The target is the catalytic domain of a resolvase/invertase-type recombinase from Eubacteriales, a member of a family of enzymes that cut and rejoin DNA. Its site is an exposed β-strand with neighbouring loops and helices, and the binder is a 120-residue nanobody. All structures and binding outcomes here come from computation, and none has been measured.

Target sequence: MKNSIKQQGNRVWIYCRVDCLDDMALKFQQEQMAEYARKQGWEVIGITAEQESGLDFNRKGLKEIMEAVKAERVDIVLAKSVCRIGRDVYKTMECVEWMNRYGVKLISADNGEVDFKPANDIIGFMMTV

Starting nanobody sequence: EVQLVESGGGLVQPGGSLRLSCTTSTSISSLNSMGWYRQAPGKQRELVASISSDGSTYYADSMKGRFTISRDNARNTVFLEMNNLTTEDTAVYYCNAERRRSPNTLLYYWGQGTQVTVSS

Modelled complex:
């Protein structure tokens, strides 16, 4: 069975997060990510946005992304930067590895596809935010 | 789960008019908004017009005055009336719908598209 004519995984769920109550900043981030996805030719199937600390890995929006990864036909989770997922390196790596187990990639608009290598690589990405 | 079916595309001469239709499988009043996007070959998909559940409309700057979006809730249909068409309007036109799942999450649905060709 060939997979070469199968569409690349192009169904995208956008995740946006700001640390504080700032509706304009959050809306702008959503618009930036939607434009990024359009430029890639990706089909946006959902957007989850929240104003929560990146240190709280029990936050509501992150849980909704995890539910979407399980329940929807998501190929890509798109965020502006890796730190939108979280600001704890190891917990962020765990989230991305979990997504990968469902066949879902995290792509950072600022940094490209998040590829888990030794911790030094992921720490480098986090410091560019 | 929400299905969108576009129709009304076709070939038209410059200066002509077309009316696109998009019918949804669910009540249109349960959607936060519906709209039209277009994509010409080799270009990015761009917003053309949208209409919110409260009836508010938005148009991209280049479409103002030429295009009109409207809806018929009873028929679960959104229309795009396109006037004074030029060759630059040639594209596949996609219907889009947005549905809020939660305070944090908005779902997007897309149709398969309908071709509009403006050619002399």
């Amino acid at each position: 069975m060939k997979n070469s004519i199968k569409q690349q995984g192009n169904r995208v769920w956008i995740y946006c997060r700001v640390d504080c109550l700032d509706d304009m900043a959050l809306k702008f981030q959503q618009e930036q990510m939607a434009e990024y996805a359009r430029k890639q030719g990706w089909e946006v199937i959902g957007i989850t946005a929240e104003q929560e600390s990146g240190l709280d890995f029990n936050r509501k929006g992150l849980k909704e992304i995890m539910e979407a990864v399980k329940a929807e036909r998501v190929d890509i989770v798109l965020a502006k930067s890796v730190c939108r997922i979280g600001r704890d390196v190891y917990k962020t790596m765990e989230c991305v590895e979990w997504m990968n187990r469902y066949g879902v990639k995290l792509i950072s608009a600022d940094n490209g596809e998040v590829d888990f290598k030794p911790a030094n690589d992921i720490i480098g990405f986090m410091m560019t935010v | 789960e929400v299905q969108l079916v576009e129709s009304g595309g076709g070939l038209v001469q410059p200066g002509g008019s077309l009316r696109l239709s998009c019918t949804t499988s669910t009540s249109i009043s349960s959607l936060n908004s519906m709209g039209w996007y277009r994509q010409a070959p080799g270009k990015q998909r761009e917003l053309v017009a949208s209409i919110s559940s409260d009836g508010s409309t938005y148009y991209a700057d280049s479409m103002k005055g030429r295009f009109t979006i409207s809806r018929d809730n009873a028929r679960n249909t959104v229309f795009l009336e396109m006037n004074n068409l030029t060759t630059e309007d040639t594209a596949v036109y996609y219907c889009n719908a947005e549905r809020r799942r939660s305070p944090n999450t908005l779902l997007y649905y897309w149709g398969q598209g309908t071709q509009v060709t403006v050619s002399s």

Numbering runs sequentially along each chain rather than following an antibody scheme. At the start, the binder's CDR3 loop lies along the target strand, with its Asn104, Leu106 and Tyr108 making backbone hydrogen bonds to the target's Ala49, Ile47 and Ile45, respectively. The binder's Ser102 and Thr105 hydrogen-bond to target Glu64, and its Arg101 forms a salt bridge with target Glu72. Each candidate is made from the incumbent, the best design so far, and compared with it. Swaps always refer to the binder.

If only swaps that improve predicted binding are worth keeping, does S102T/L106I/L107P qualify? It doesn't; predicted binding falls sharply, and the starting design stays. The candidate has no reliable placement on the target, so Ser102's bond to target Glu64, Leu106's pairing with target Ile47 and Leu107's contact with target Trp13 are all in doubt. Proline lacks a backbone NH and may distort the paired stretch, but the three swaps cannot be judged separately.

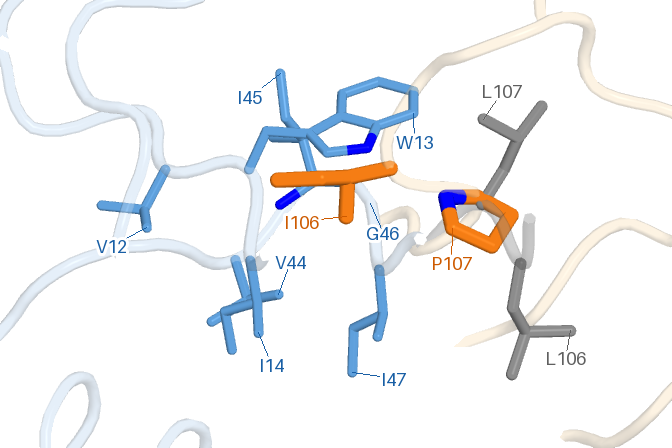
L106I/L107P is laid onto the earlier pose near target Trp13 and Val44 to Ile47, with old side chains gray, new ones orange and target residues blue. The close-ups each come from a single predicted structure, whose polar contacts are dashed; only those that persist from model to model count as bonds in the text.

Is Y58K likely to strengthen binding? Yes, the prediction improves, and this candidate becomes the incumbent. Position 58 sits in CDR2, where neither the aromatic tyrosine nor the positively charged lysine keeps a steady contact with the target. The contacts do not explain the gain.

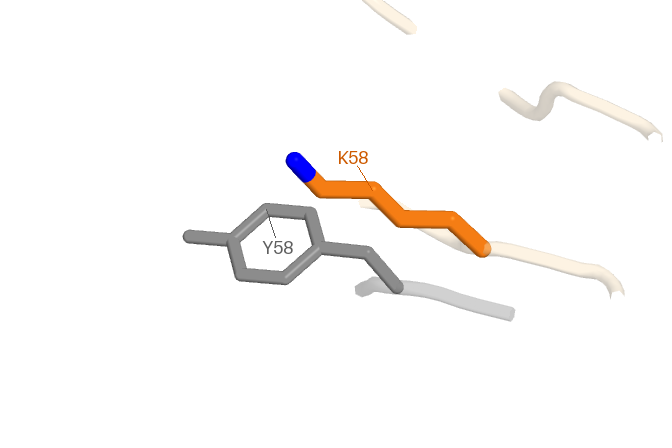
Y58K is shown with no target residue close enough to draw.

Where does T105A/L106P/L107A land relative to the incumbent? Far below it in predicted binding, with no dependable docked structure. Alanine cannot reproduce Thr105's hydrogen bonds to target Thr48 and Glu64, and alanines at 105 and 107 offer target Trp13 little surface. Proline at 106 also removes the NH available for pairing with target Ile47. Any of these could contribute.

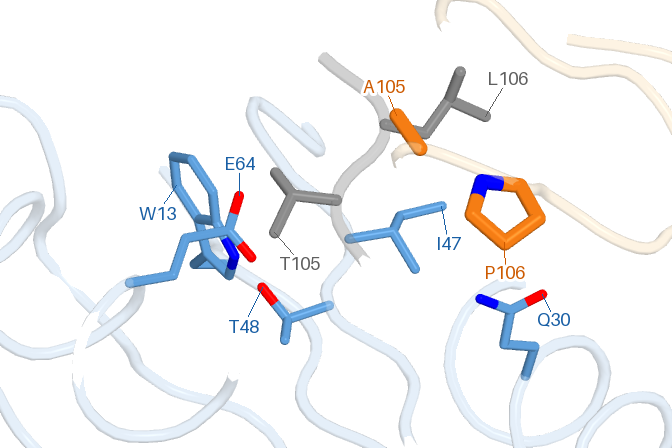
T105A/L106P is shown with target Trp13, Ile47, Thr48 and Glu64.

With T105L, would the binder be expected to hold the target more firmly? No, much less firmly, and the model finds no convincing way to seat it. Thr105 does two jobs in the middle of CDR3, resting against target Trp13 while hydrogen-bonding to target Thr48 and Glu64. Leucine is larger and has no hydroxyl, so it probably fits poorly and leaves those polar partners unsatisfied.

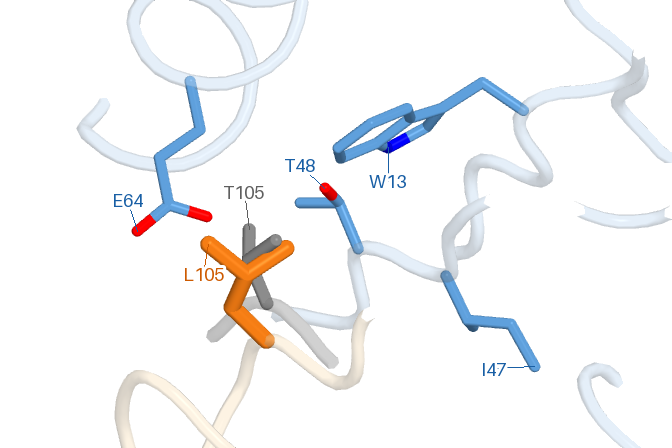
T105L is shown among target Trp13, Ile47, Thr48 and Glu64.

What is the predicted consequence of S102G for binding? A large reduction. Ser102 hydrogen-bonds to Glu64 on a target helix, whereas glycine makes no lasting contact. The binder's Asn104 now touches and hydrogen-bonds to Glu64, but a salt bridge between framework Arg45 and target Glu43 disappears. The missing hydroxyl, a more flexible loop, or both may explain the loss.

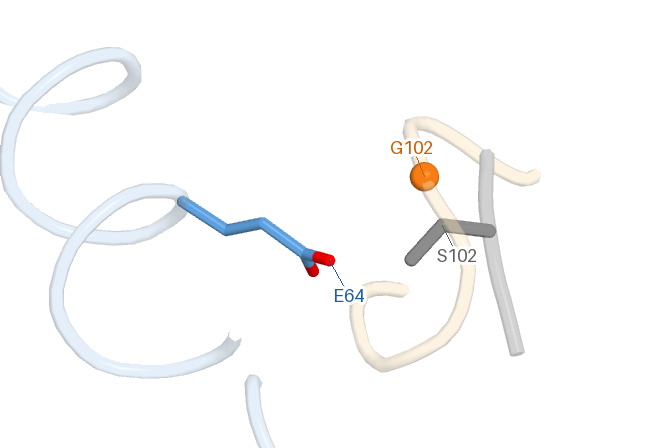
S102G is shown beside target Glu64.

Would T105D tighten or loosen the modelled grip? Loosen it greatly, leaving the binder's position uncertain. Aspartate is polar, but it normally accepts hydrogen bonds and cannot donate one as threonine does. It would also bring a negative charge close to target Glu64 and give target Trp13 a poorer packing partner. Polarity alone seems insufficient here.

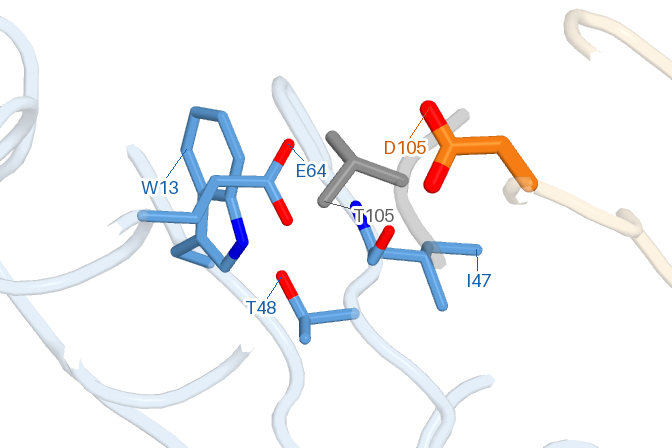
T105D is shown with target Trp13, Ile47, Thr48 and Glu64.

Does L106M qualify as an improvement in predicted binding? It does, and it joins Lys58 in the incumbent. Methionine keeps the same backbone pairing with target Ile47 that leucine makes. Its unbranched, flexible side chain may settle more easily beside the strand, though no new contact accounts for the gain.

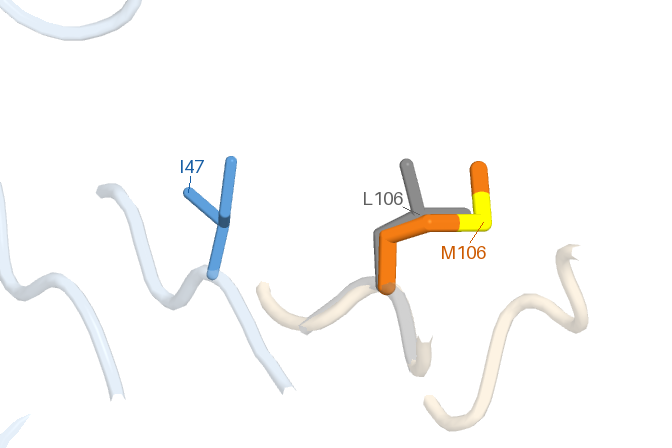
L106M is shown next to target Ile47.

Is Y108F likely to strengthen binding? No, it is predicted to be about neutral, so Tyr108 stays. Phenylalanine covers the same target stretch, Val44 through Ile47, and keeps the backbone bond to Ile45. Elsewhere, the binder's Glu1 no longer sits near the like-charged target Glu72, with no evident net benefit. The tyrosine hydroxyl appears dispensable.

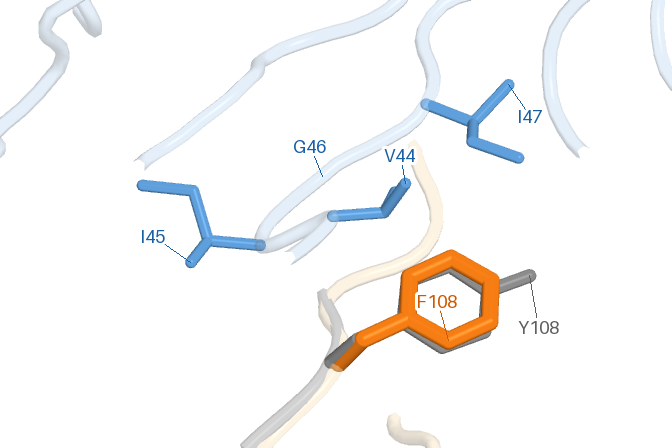
Y108F is shown along target Val44, Ile45, Gly46 and Ile47.

Where does T105I land against the incumbent? Far below it, by prediction. Isoleucine shares threonine's branching at the β-carbon and still touches target Trp13, Thr48 and Glu64, but it cannot make the side-chain hydrogen bonds to the last two. The binder's Ser102 loses its bond to Glu64 as well. Filling the space evidently does not replace the hydroxyl.

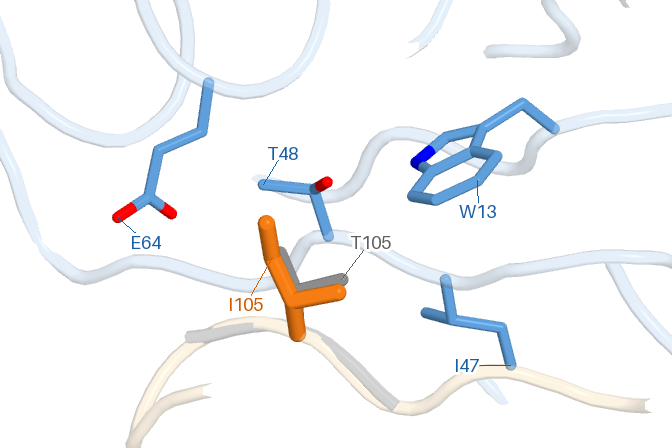
T105I is shown against target Trp13, Ile47, Thr48 and Glu64.

Would S102E/T105I/L107V give a firmer predicted hold? No, a far weaker one, and no trustworthy complex emerges. The candidate removes both hydroxyls that bond to target Glu64, replacing one with a potentially repelling carboxylate, and shortens a side chain facing target Trp13. Since T105I is already very costly alone, this says little about the other two swaps.

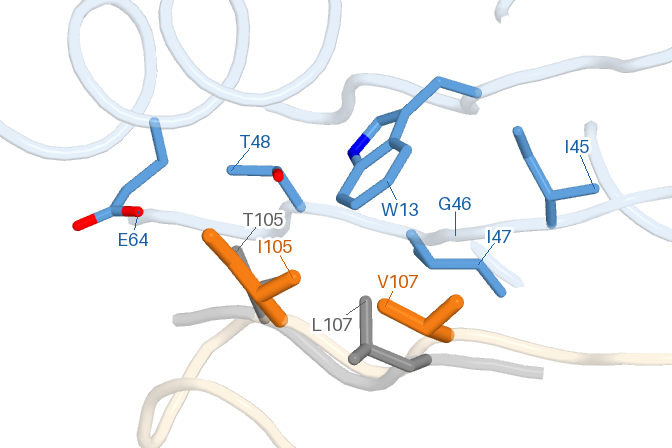
T105I/L107V is shown with target Trp13, Ile45 to Thr48, and Glu64.

What does N104H do to predicted binding? It leaves it essentially unaltered, and Asn104 stays. Histidine preserves the backbone bond to target Ala49, and its ring adds contact with target Glu50 and Lys60. This end of the paired stretch seems to have room for a larger side chain, though extra contact does not automatically pay.

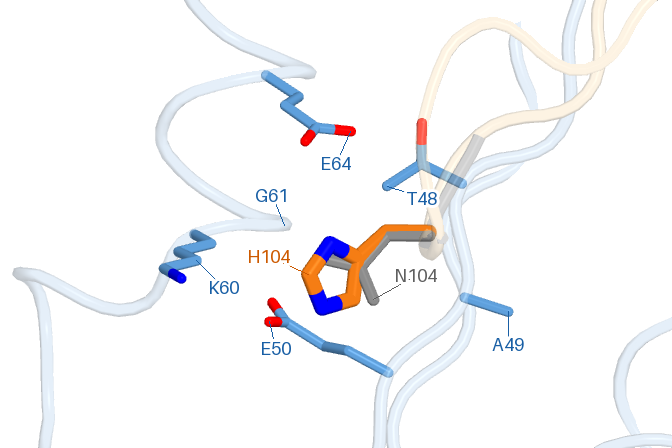
N104H is shown near target Ala49, Glu50, Lys60 and Glu64.

Would N104Q/L107V/Y108L tighten or loosen the grip? Tighten it, the model predicts, and all three swaps enter the incumbent. Gln104 keeps the backbone bond to target Ala49 and reaches Lys60 and Gly61 on a target helix. Val107 still meets target Trp13, while Leu108 retains the contacts with target Val44 through Ile47 and the backbone bond to Ile45. Smaller hydrophobic side chains thus seem sufficient at 107 and 108, but no single swap can claim the gain.

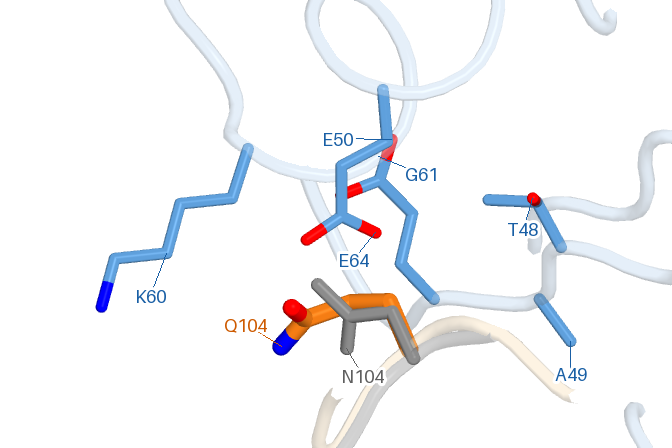
N104Q is shown near target Ala49, Lys60, Gly61 and Glu64.

On this new incumbent, does T105I qualify as an improvement? It doesn't; predicted binding drops steeply. Isoleucine touches target Trp13 and Glu64 but lacks threonine's bonds to Thr48 and Glu64. The binder also loses Arg101's salt bridge with target Glu72 and Val107's contact with Trp13, suggesting that Thr105 helps position the surrounding loop.

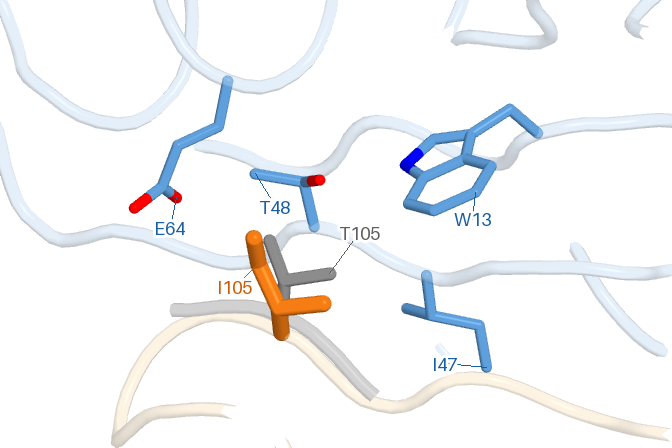
T105I is shown with target Trp13, Ile47, Thr48 and Glu64.

Is Q104T likely to strengthen binding? No, the prediction is about level, so Gln104 remains. Threonine gives up the contacts with target Lys60 and Gly61 and gains a hydrogen bond to target Glu64, perhaps an even trade. Like asparagine, histidine and glutamine at this position, it pairs with target Ala49 through its backbone.

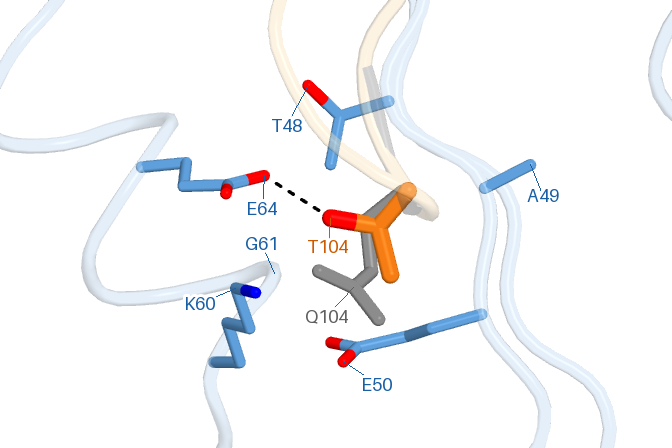
Q104T is shown near target Ala49, Lys60, Gly61 and Glu64.

Where does M106Y/V107I/L108Y land relative to the incumbent? Below it in predicted binding. The backbone bonds to target Ile47 and Ile45 survive, and Ile107 still rests on target Trp13. However, Tyr108 misses target Val44, which Leu108 touches, and the binder's Gln104 loses target Gly61. Three larger side chains together may shift the loop. Tyr108 reaches Val44 in earlier designs, so it cannot simply be blamed alone.

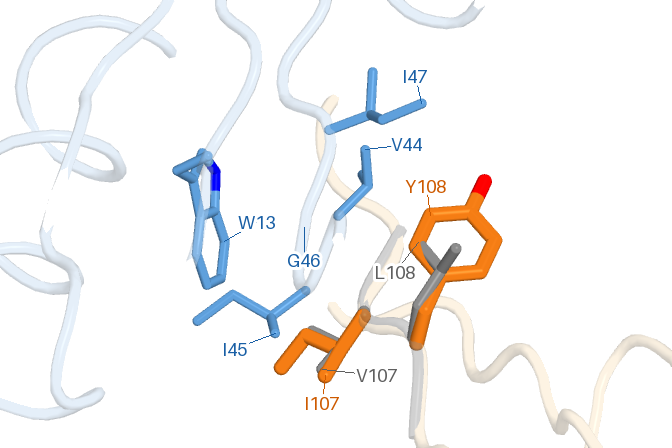
V107I/L108Y is shown with target Trp13 and Val44 to Ile47.

With T105N, would the predicted hold be firmer? No, it would be much weaker, and the binder has no well-defined placement. Asparagine can donate and accept hydrogen bonds, but its flat amide extends farther than threonine's hydroxyl, and it lacks the methyl group. It probably cannot satisfy target Thr48 and Glu64 while also fitting against Trp13.

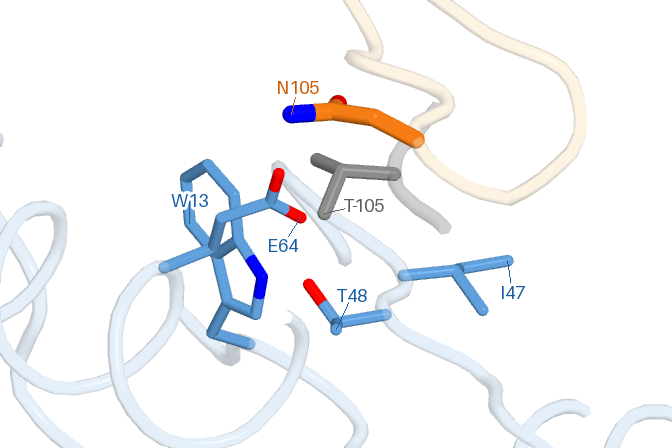
T105N is laid onto the earlier pose beside target Trp13, Ile47, Thr48 and Glu64.

The best design overall carries Y58K/N104Q/L106M/L107V/Y108L. It is predicted to bind far better than the starting nanobody, and its interface is modelled with confidence.

Final sequence: EVQLVESGGGLVQPGGSLRLSCTTSTSISSLNSMGWYRQAPGKQRELVASISSDGSTKYADSMKGRFTISRDNARNTVFLEMNNLTTEDTAVYYCNAERRRSPQTMVLYWGQGTQVTVSS

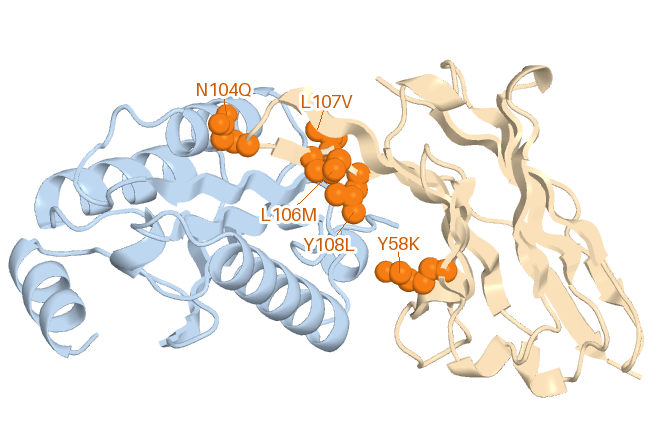
The whole final complex shows the target in pale blue, the binder in pale orange and the side chains changed from the start as orange spheres.

For this target, the predictions favor a CDR3 that pairs along the exposed strand, with binder positions 104, 106 and 108 bonding through their backbones to target Ala49, Ile47 and Ile45. The most demanding position appears to be 105, where threonine combines compact packing on target Trp13 with hydrogen bonds to target Thr48 and Glu64. Serine at 102 is favored as another partner for Glu64. Around this core, the binder's Arg101 and Arg45 form salt bridges with target Glu72 and Glu43, its Gln44 meets target Arg38 and Lys39, and its Trp110 meets target Glu43 and Val44, although none of these four is tested by a swap.

The predictions allow more freedom elsewhere. Position 104 accepts several polar side chains, 106 prefers methionine to leucine, and 107 and 108 suit hydrophobic residues, with valine and leucine present in the best combination. Lysine at 58 is favored for reasons the contacts do not reveal. The predictions argue against replacing Thr105, whether with a hydrophobic, acidic or amide side chain, and against glycine at 102. They also suggest caution with proline in the paired stretch and with enlarging 106 through 108 together, though that evidence comes only from combined swaps.